# Mutations in a minibinder against a mycobacterial TNT antitoxin family protein

The target, a TNT antitoxin family protein from Mycobacteriaceae or possibly one domain of it, has the sequence: MSKPPTLSADVTGWARTAHYVTLIADDGDIQLRSETGTPTGYYIRRRGSDRLELTQTDDGDTEQPLLFVADIEVLERYLIGLFVL

The starting design, a 64-residue minibinder, has the sequence: MSREEIERLAKEIVRVFEKRGLKLYVPDVKTGEPLKASEEALIRYAENNPEHFKPFKVVLRRLA

Folding the sequences together gives this model.
């Protein structure tokens, strides 16, 4: 069975400094939602046994893919880079 | 980012991911479909999406 993706506390903590809360959907997908009211958000989805997809929305509805990786650690480092000033 | 820096990072991304056996895809600029992250694909991605290419600096720092 494939496992849903899981973000480390370090990464979710970094997201909170950028004012994103981390939500886990019933199917295991991850959402990074702005707590400041902006429509920007991120979704992380497993798209197969060997592929994680990161998308961004700028309007709360349409999503643009940003990255596809096999390893959650690569995705986590990418996310840290997104949130660093 | 300058084109020179984009080219340098693209080469390093390919080198590091190949060495570590890590898979990376970026969305095709036109279609959004996953493209294997060759040097050319990464440069094109960076030229069209500079804000989404910058985080690779952090990825490389941790992997290198």
């Amino acid at each position: 069975m494939s496992k849903p993706p899981t973000l480390s506390a370090d990464v979710t903590g970094w997201a909170r400094t950028a004012h994103y809360v981390t939500l886990i959907a019933d199917d295991g997908d991850i959402q990074l939602r702005s707590e400041t009211g902006t429509p920007t958000g991120y979704y992380i989805r497993r798209r197969g046994s060997d592929r994680l997809e990161l998308t961004q929305t700028d309007d709360g509805d349409t999503e643009q893919p940003l990255l596809f990786v096999a390893d959650i650690e690569v995705l986590e480092r990418y996310l840290i880079g997104l949130f660093v000033l | 980012m300058s084109r020179e820096e984009i080219e340098r990072l693209a080469k390093e991304i390919v080198r590091v991911f190949e060495k570590r056996g890590l898979k990376l895809y970026v969305p095709d600029v036109k279609t959004g479909e996953p493209l294997k992250a060759s040097e050319e694909a990464l440069i094109r991605y960076a030229e069209n999406n500079p804000e989404h290419f910058k985080p690779f600096k952090v990825v490389l720092r941790r992997l290198a």

The site comprises a target strand, P65 to V69, and the helical surface from V74 to L82. The binder's first strand pairs with the target strand, while its third helix lies against R77, Y78, I80, G81 and L82. All structures and changes in binding are predicted, not measured. Each trial mutates the working design, the best obtained up to that point.

## G32I, H52M and V59W

The variant with G32I, H52M and V59W is predicted to bind more weakly than the starting design. In the binder's second strand, I32 gains packing on target P65. In the third helix, M52 reaches target L82 but loses the histidine's hydrogen bond to Q56, while W59 keeps R77 and loses Y78. These losses may outweigh the gains, although no mutation is isolated.

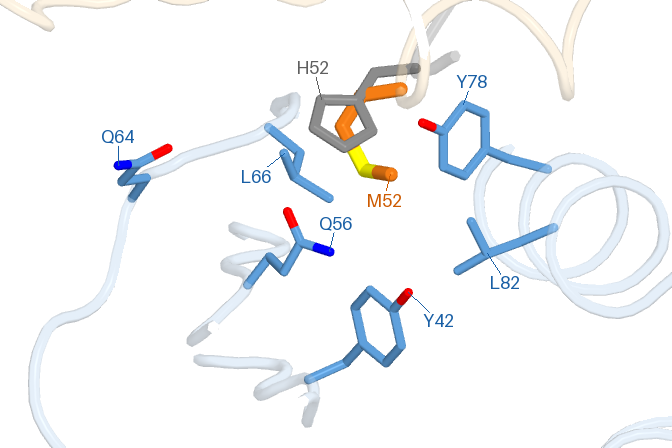
H52M near target Q56, L66, Y78 and L82, with the old side chain gray, the new one orange and target residues blue. Each close-up shows one of several predicted models, with close polar atoms joined by dashes; the discussion ignores those that don't recur across predictions.

## K23F

The K23F substitution greatly reduces predicted affinity, leaving no reliable model of the complex. The binder's loop lysine forms a salt bridge with target D50, which phenylalanine cannot reproduce. A flexible, positively charged side chain probably suits this spot better than a rigid ring.

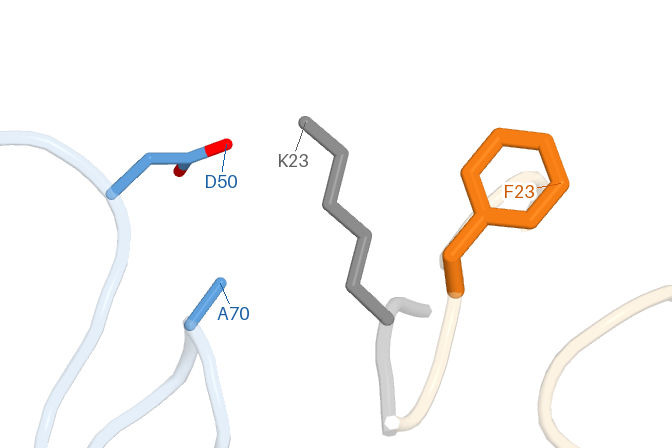
K23F, overlaid on the working design's pose, with target D50 and A70.

## Y25I

Basically, Y25I pushes predicted binding far downward, and the binder's placement becomes uncertain. Y25, in the first strand, both packs on target F68 and hydrogen-bonds to it, backbone to backbone. Isoleucine generally suits strands, so the likelier problem is the loss of a broad aromatic face.

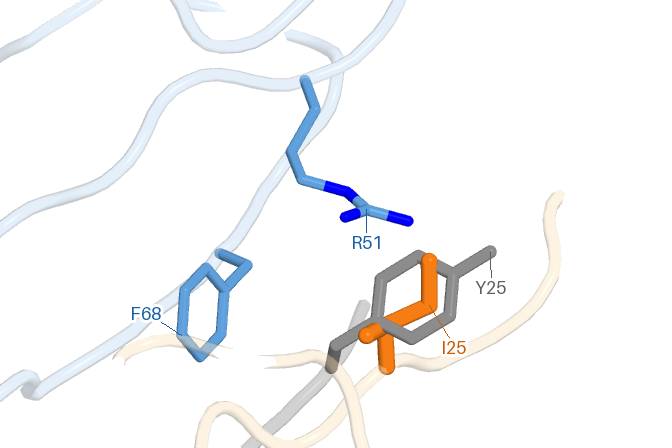
Y25I, overlaid on the working design's pose, with target R51 and F68.

## P34M

Bearing P34M, the binder is expected to bind much less strongly, with no dependable docking arrangement. P34, in the second strand, also rests on target F68. Methionine remains hydrophobic, which suggests that proline's compact ring or its restraint on the backbone is what matters.

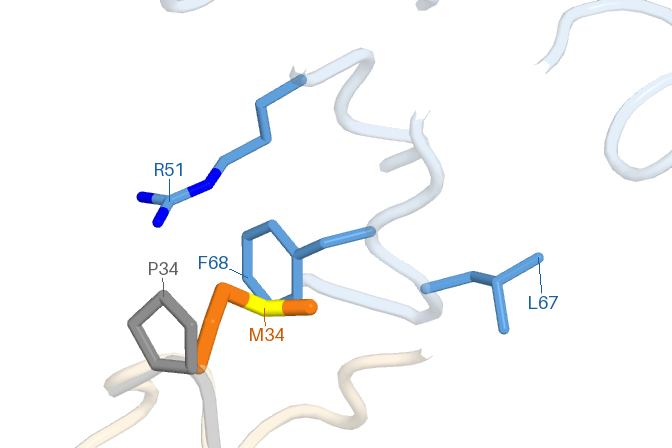
P34M, overlaid on the working design's pose, with target R51, L67 and F68.

## F17R, K23E and P55D

The binder with F17R, K23E and P55D should, by prediction, bind far less avidly than the working design, and it cannot be placed with confidence. F17R, in the first helix, and P55D, in the third, put charges where nonpolar side chains meet target V74 and the Y78, G81 and L82 patch, respectively. K23E reverses the charge facing target D50. Any of these could be damaging.

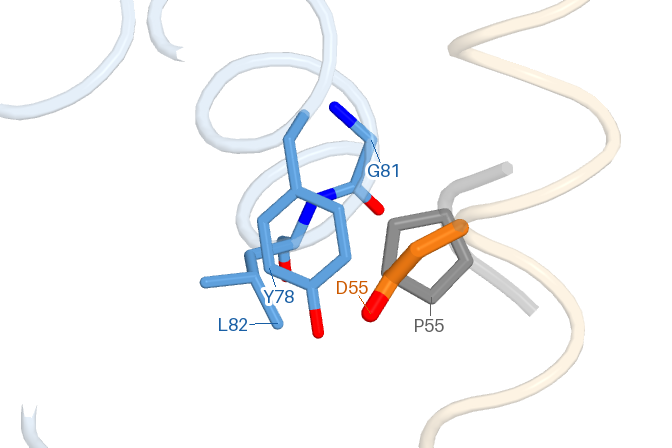
P55D, overlaid on the working design's pose, with target Y78, G81 and L82.

## Y25W

For the Y25W variant, computed binding is stronger than that of the working design. Tryptophan preserves the backbone hydrogen bond and packing with target F68 and extends to R51 and V69. Elsewhere, binder K23 now packs on target A70, P34 on R51 and L63 on R77. Together with Y25I, this suggests that the position rewards a large aromatic surface. Y25W enters the working design.

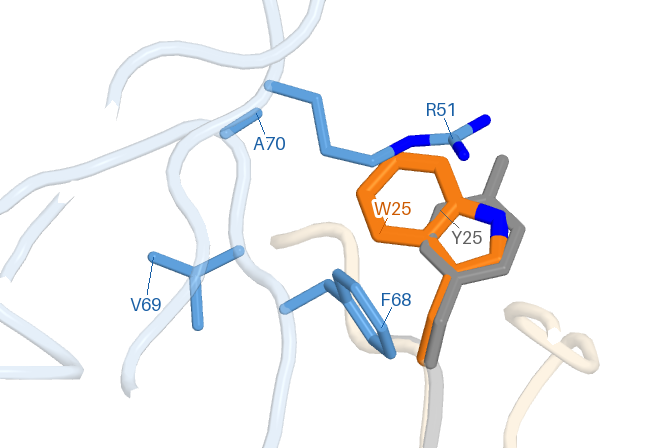
Y25W with target R51, F68, V69 and A70.

## L22V, W25V and P55T

The L22V, W25V and P55T substitutions sharply reduce predicted affinity, and no convincing complex emerges. Valine shortens the binder's loop residue 22, which lies on target D71 and V74, and threonine brings a hydroxyl to the patch around target Y78. W25V removes the aromatic ring over target F68, making it a likely contributor given the Y25I result.

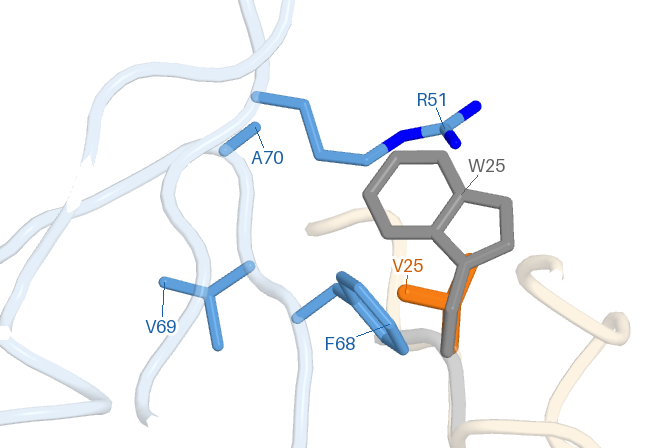
W25V, overlaid on the working design's pose, with target R51, F68, V69 and A70.

## F17V, L22A and V26Y

Together, F17V, L22A and V26Y push predicted binding steeply downward, leaving the binding mode unresolved. Binder F17 and L22 both cover target V74, and shrinking them may uncover it. V26Y adds bulk at a strand position that only grazes target F68. The effects cannot be separated.

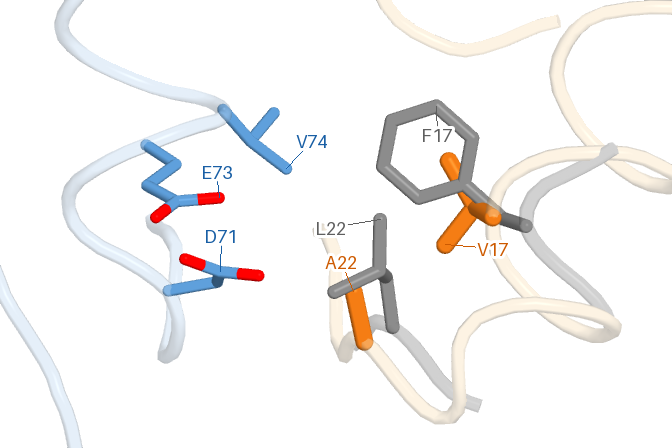
L22A and F17V with target D71, E73 and V74.

## P27L, P34E and Y45W

Bearing P27L, P34E and Y45W, the binder is predicted to bind far less strongly, in no well-defined orientation. The two prolines sit on the target strands, P27 against P65, L66 and F68, and P34 against R51 and F68. Tryptophan at 45, in the second helix, lacks the hydroxyl with which tyrosine can bond to the backbone of target L66. The result fits the sensitivity seen with P34M, without establishing the cause.

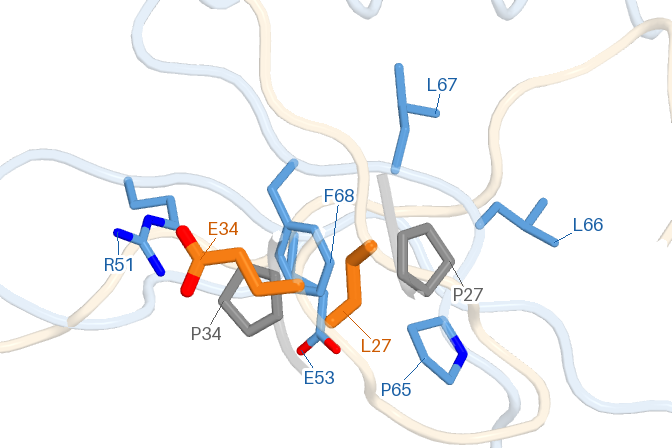
P27L and P34E, overlaid on the working design's pose, with target R51, P65, L66 and F68.

## L22W, K54R and P55Y

The binder with L22W, K54R and P55Y is expected to bind about as avidly as the working design. W22 keeps target V74 and exchanges D71 for R77. Y55 retains the proline's contacts and adds target L85, which R54, like the lysine, only brushes. Binder R62 and L63 lose their packing on target R77, and binder R20 approaches its like charge. Gains and losses may cancel, and the mutations are not retained.

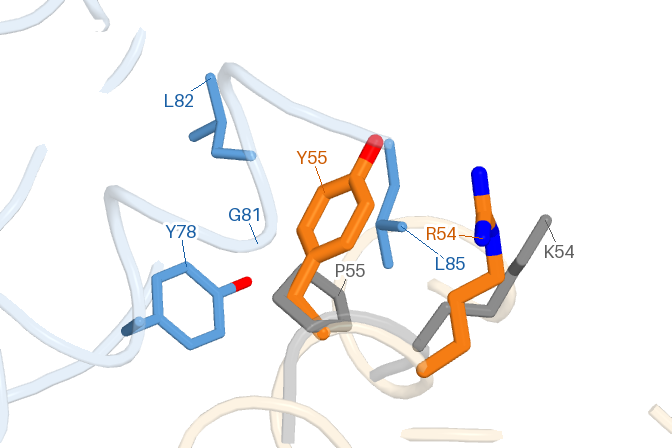
P55Y and K54R with target Y78, G81, L82 and L85.

## K23F, L24I and L63F

For the variant with K23F, L24I and L63F, predicted binding is far weaker than that of the working design, with no trustworthy placement. The original residues pack on target A70, L67 and R77, respectively. K23F was already damaging alone and may suffice here. Since K23 now rests on A70, however, the D50 salt bridge may not be the whole explanation.

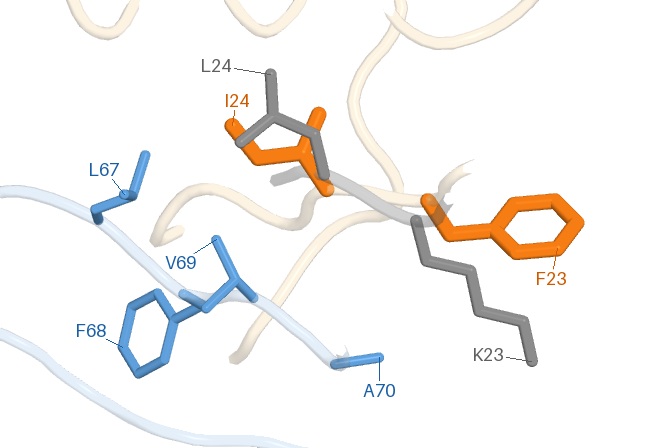
L24I and K23F, overlaid on the working design's pose, with target L67, F68, V69 and A70.

## R62S

The R62S substitution enhances predicted affinity. Near the end of the third helix, binder R62 packs on target R77 and I80, bringing positive charges together. Serine gives up I80 but still packs on R77 and forms a hydrogen bond to it. Relief of charge repulsion is a plausible reason for the gain. R62S joins Y25W in the working design.

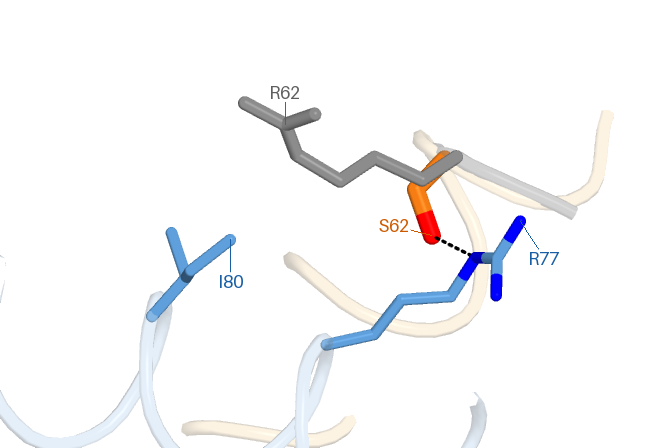
R62S with target R77 and I80.

## K36P

Basically, K36P leaves predicted binding about where it was. Neither lysine nor proline at this second-strand position makes a lasting contact with the target, which probably explains the indifference. The working design keeps K36.

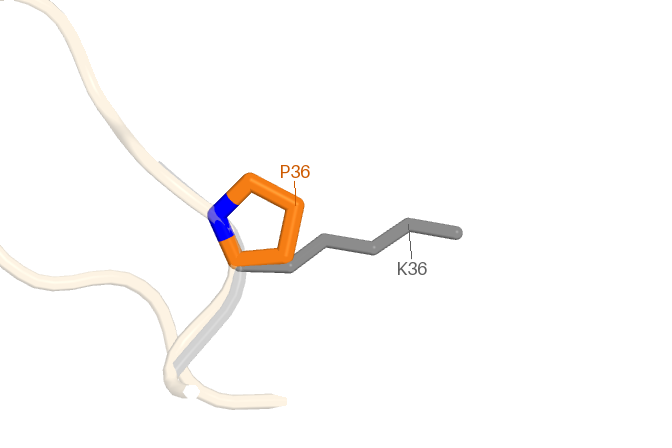
K36P, with no target residue near enough to be drawn.

## G32A, H52F and V58I

Bearing G32A, H52F and V58I, the binder binds with roughly unchanged predicted strength. A32 packs on target P65, and I58 meets G81 as valine does. F52 trades the hydrogen bond to target Q56 for packing on Q56 and L82, while binder F56 loses target L67. That hydrogen bond therefore seems replaceable, and its loss may not explain the first trial. None of these mutations is kept.

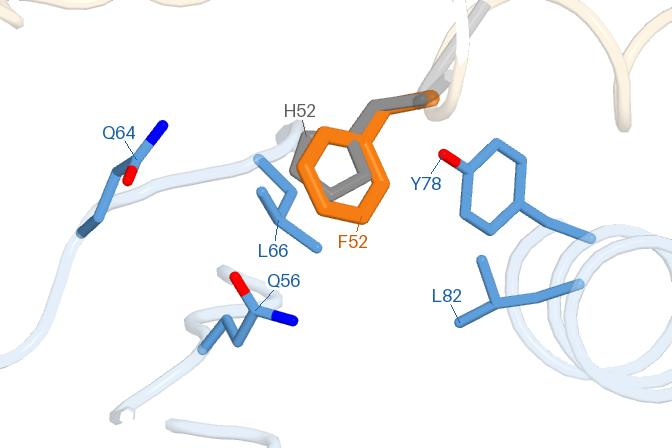
H52F with target Q56, L66, Y78 and L82.

## Y45L

The binder with Y45L should bind about as avidly as the working design, according to the prediction. Leucine loses the hydrogen bond to the backbone of target L66 and makes no steady contact in its place. The bond apparently contributes little, although the working design retains Y45.

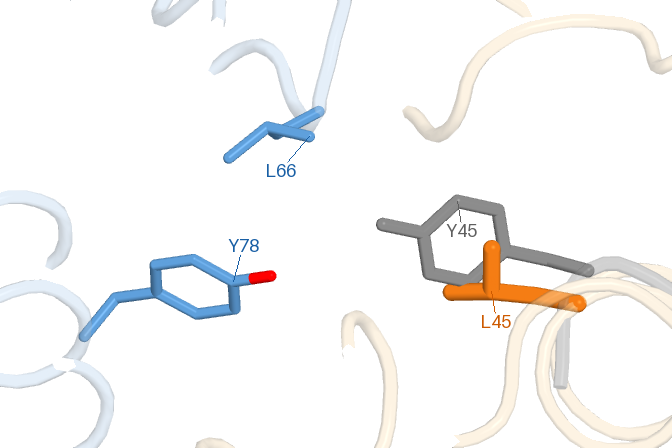
Y45L with target L66 and Y78.

## V26I, K54R and V58E

For the variant with V26I, K54R and V58E, computed binding is stronger than that of the working design. I26, like valine, only skims target F68. R54 now hydrogen-bonds to the backbone of target G81, and E58 packs on I80 as well as G81. The third-helix changes are plausible sources of the gain, but neither is isolated, and R54 made no such bond alongside L22W and P55Y. All three mutations are kept.

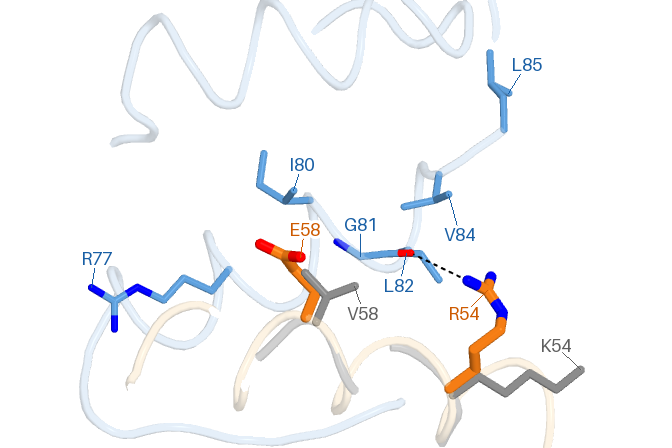
V58E and K54R with target R77, I80, G81 and L85.

## What the target wants from a binder

The best design overall carries Y25W, V26I, K54R, V58E and R62S. It is predicted to bind far more strongly than the starting design, through a confidently modelled interface.

Its sequence is: MSREEIERLAKEIVRVFEKRGLKLWIPDVKTGEPLKASEEALIRYAENNPEHFRPFKEVLRSLA

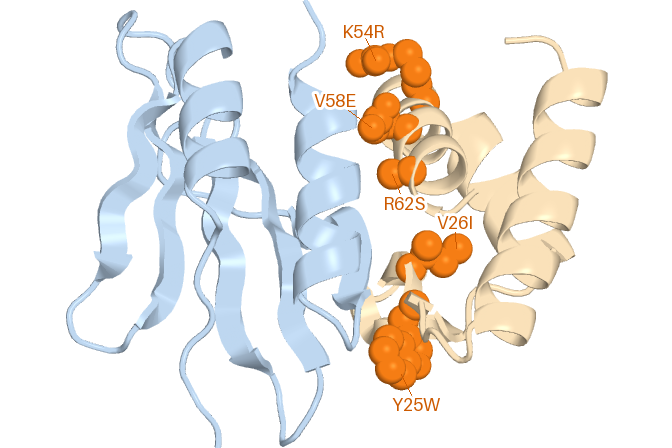
The whole final complex, with the target pale blue, the binder pale orange and side chains differing from the start as orange spheres.

Around target F68, the predictions favor strand pairing and a large aromatic at binder position 25, with tryptophan the best tried. They also favor keeping K23 and P34. P27 packs on the same target strand, and F17 and L22 cover target V74, so rigid packing at 27 and hydrophobic bulk at 17 and 22 seem prudent, though none was mutated alone.

Along the target helix, the predictions favor a small, uncharged polar residue at binder position 62 over an arginine facing R77. They support R54 and E58 near target G81, as a set with I26. Binder P55, F56 and V59 supply nonpolar packing on target Y78, and rings appear acceptable at 52 and 55. Positions 36 and 45 tolerate the changes tried.

The clearest things to avoid are isoleucine at 25, phenylalanine at 23 and methionine at 34. Less certainly, the predictions disfavor shrinking the side chains over target V74 or placing charges at binder positions 17 and 55.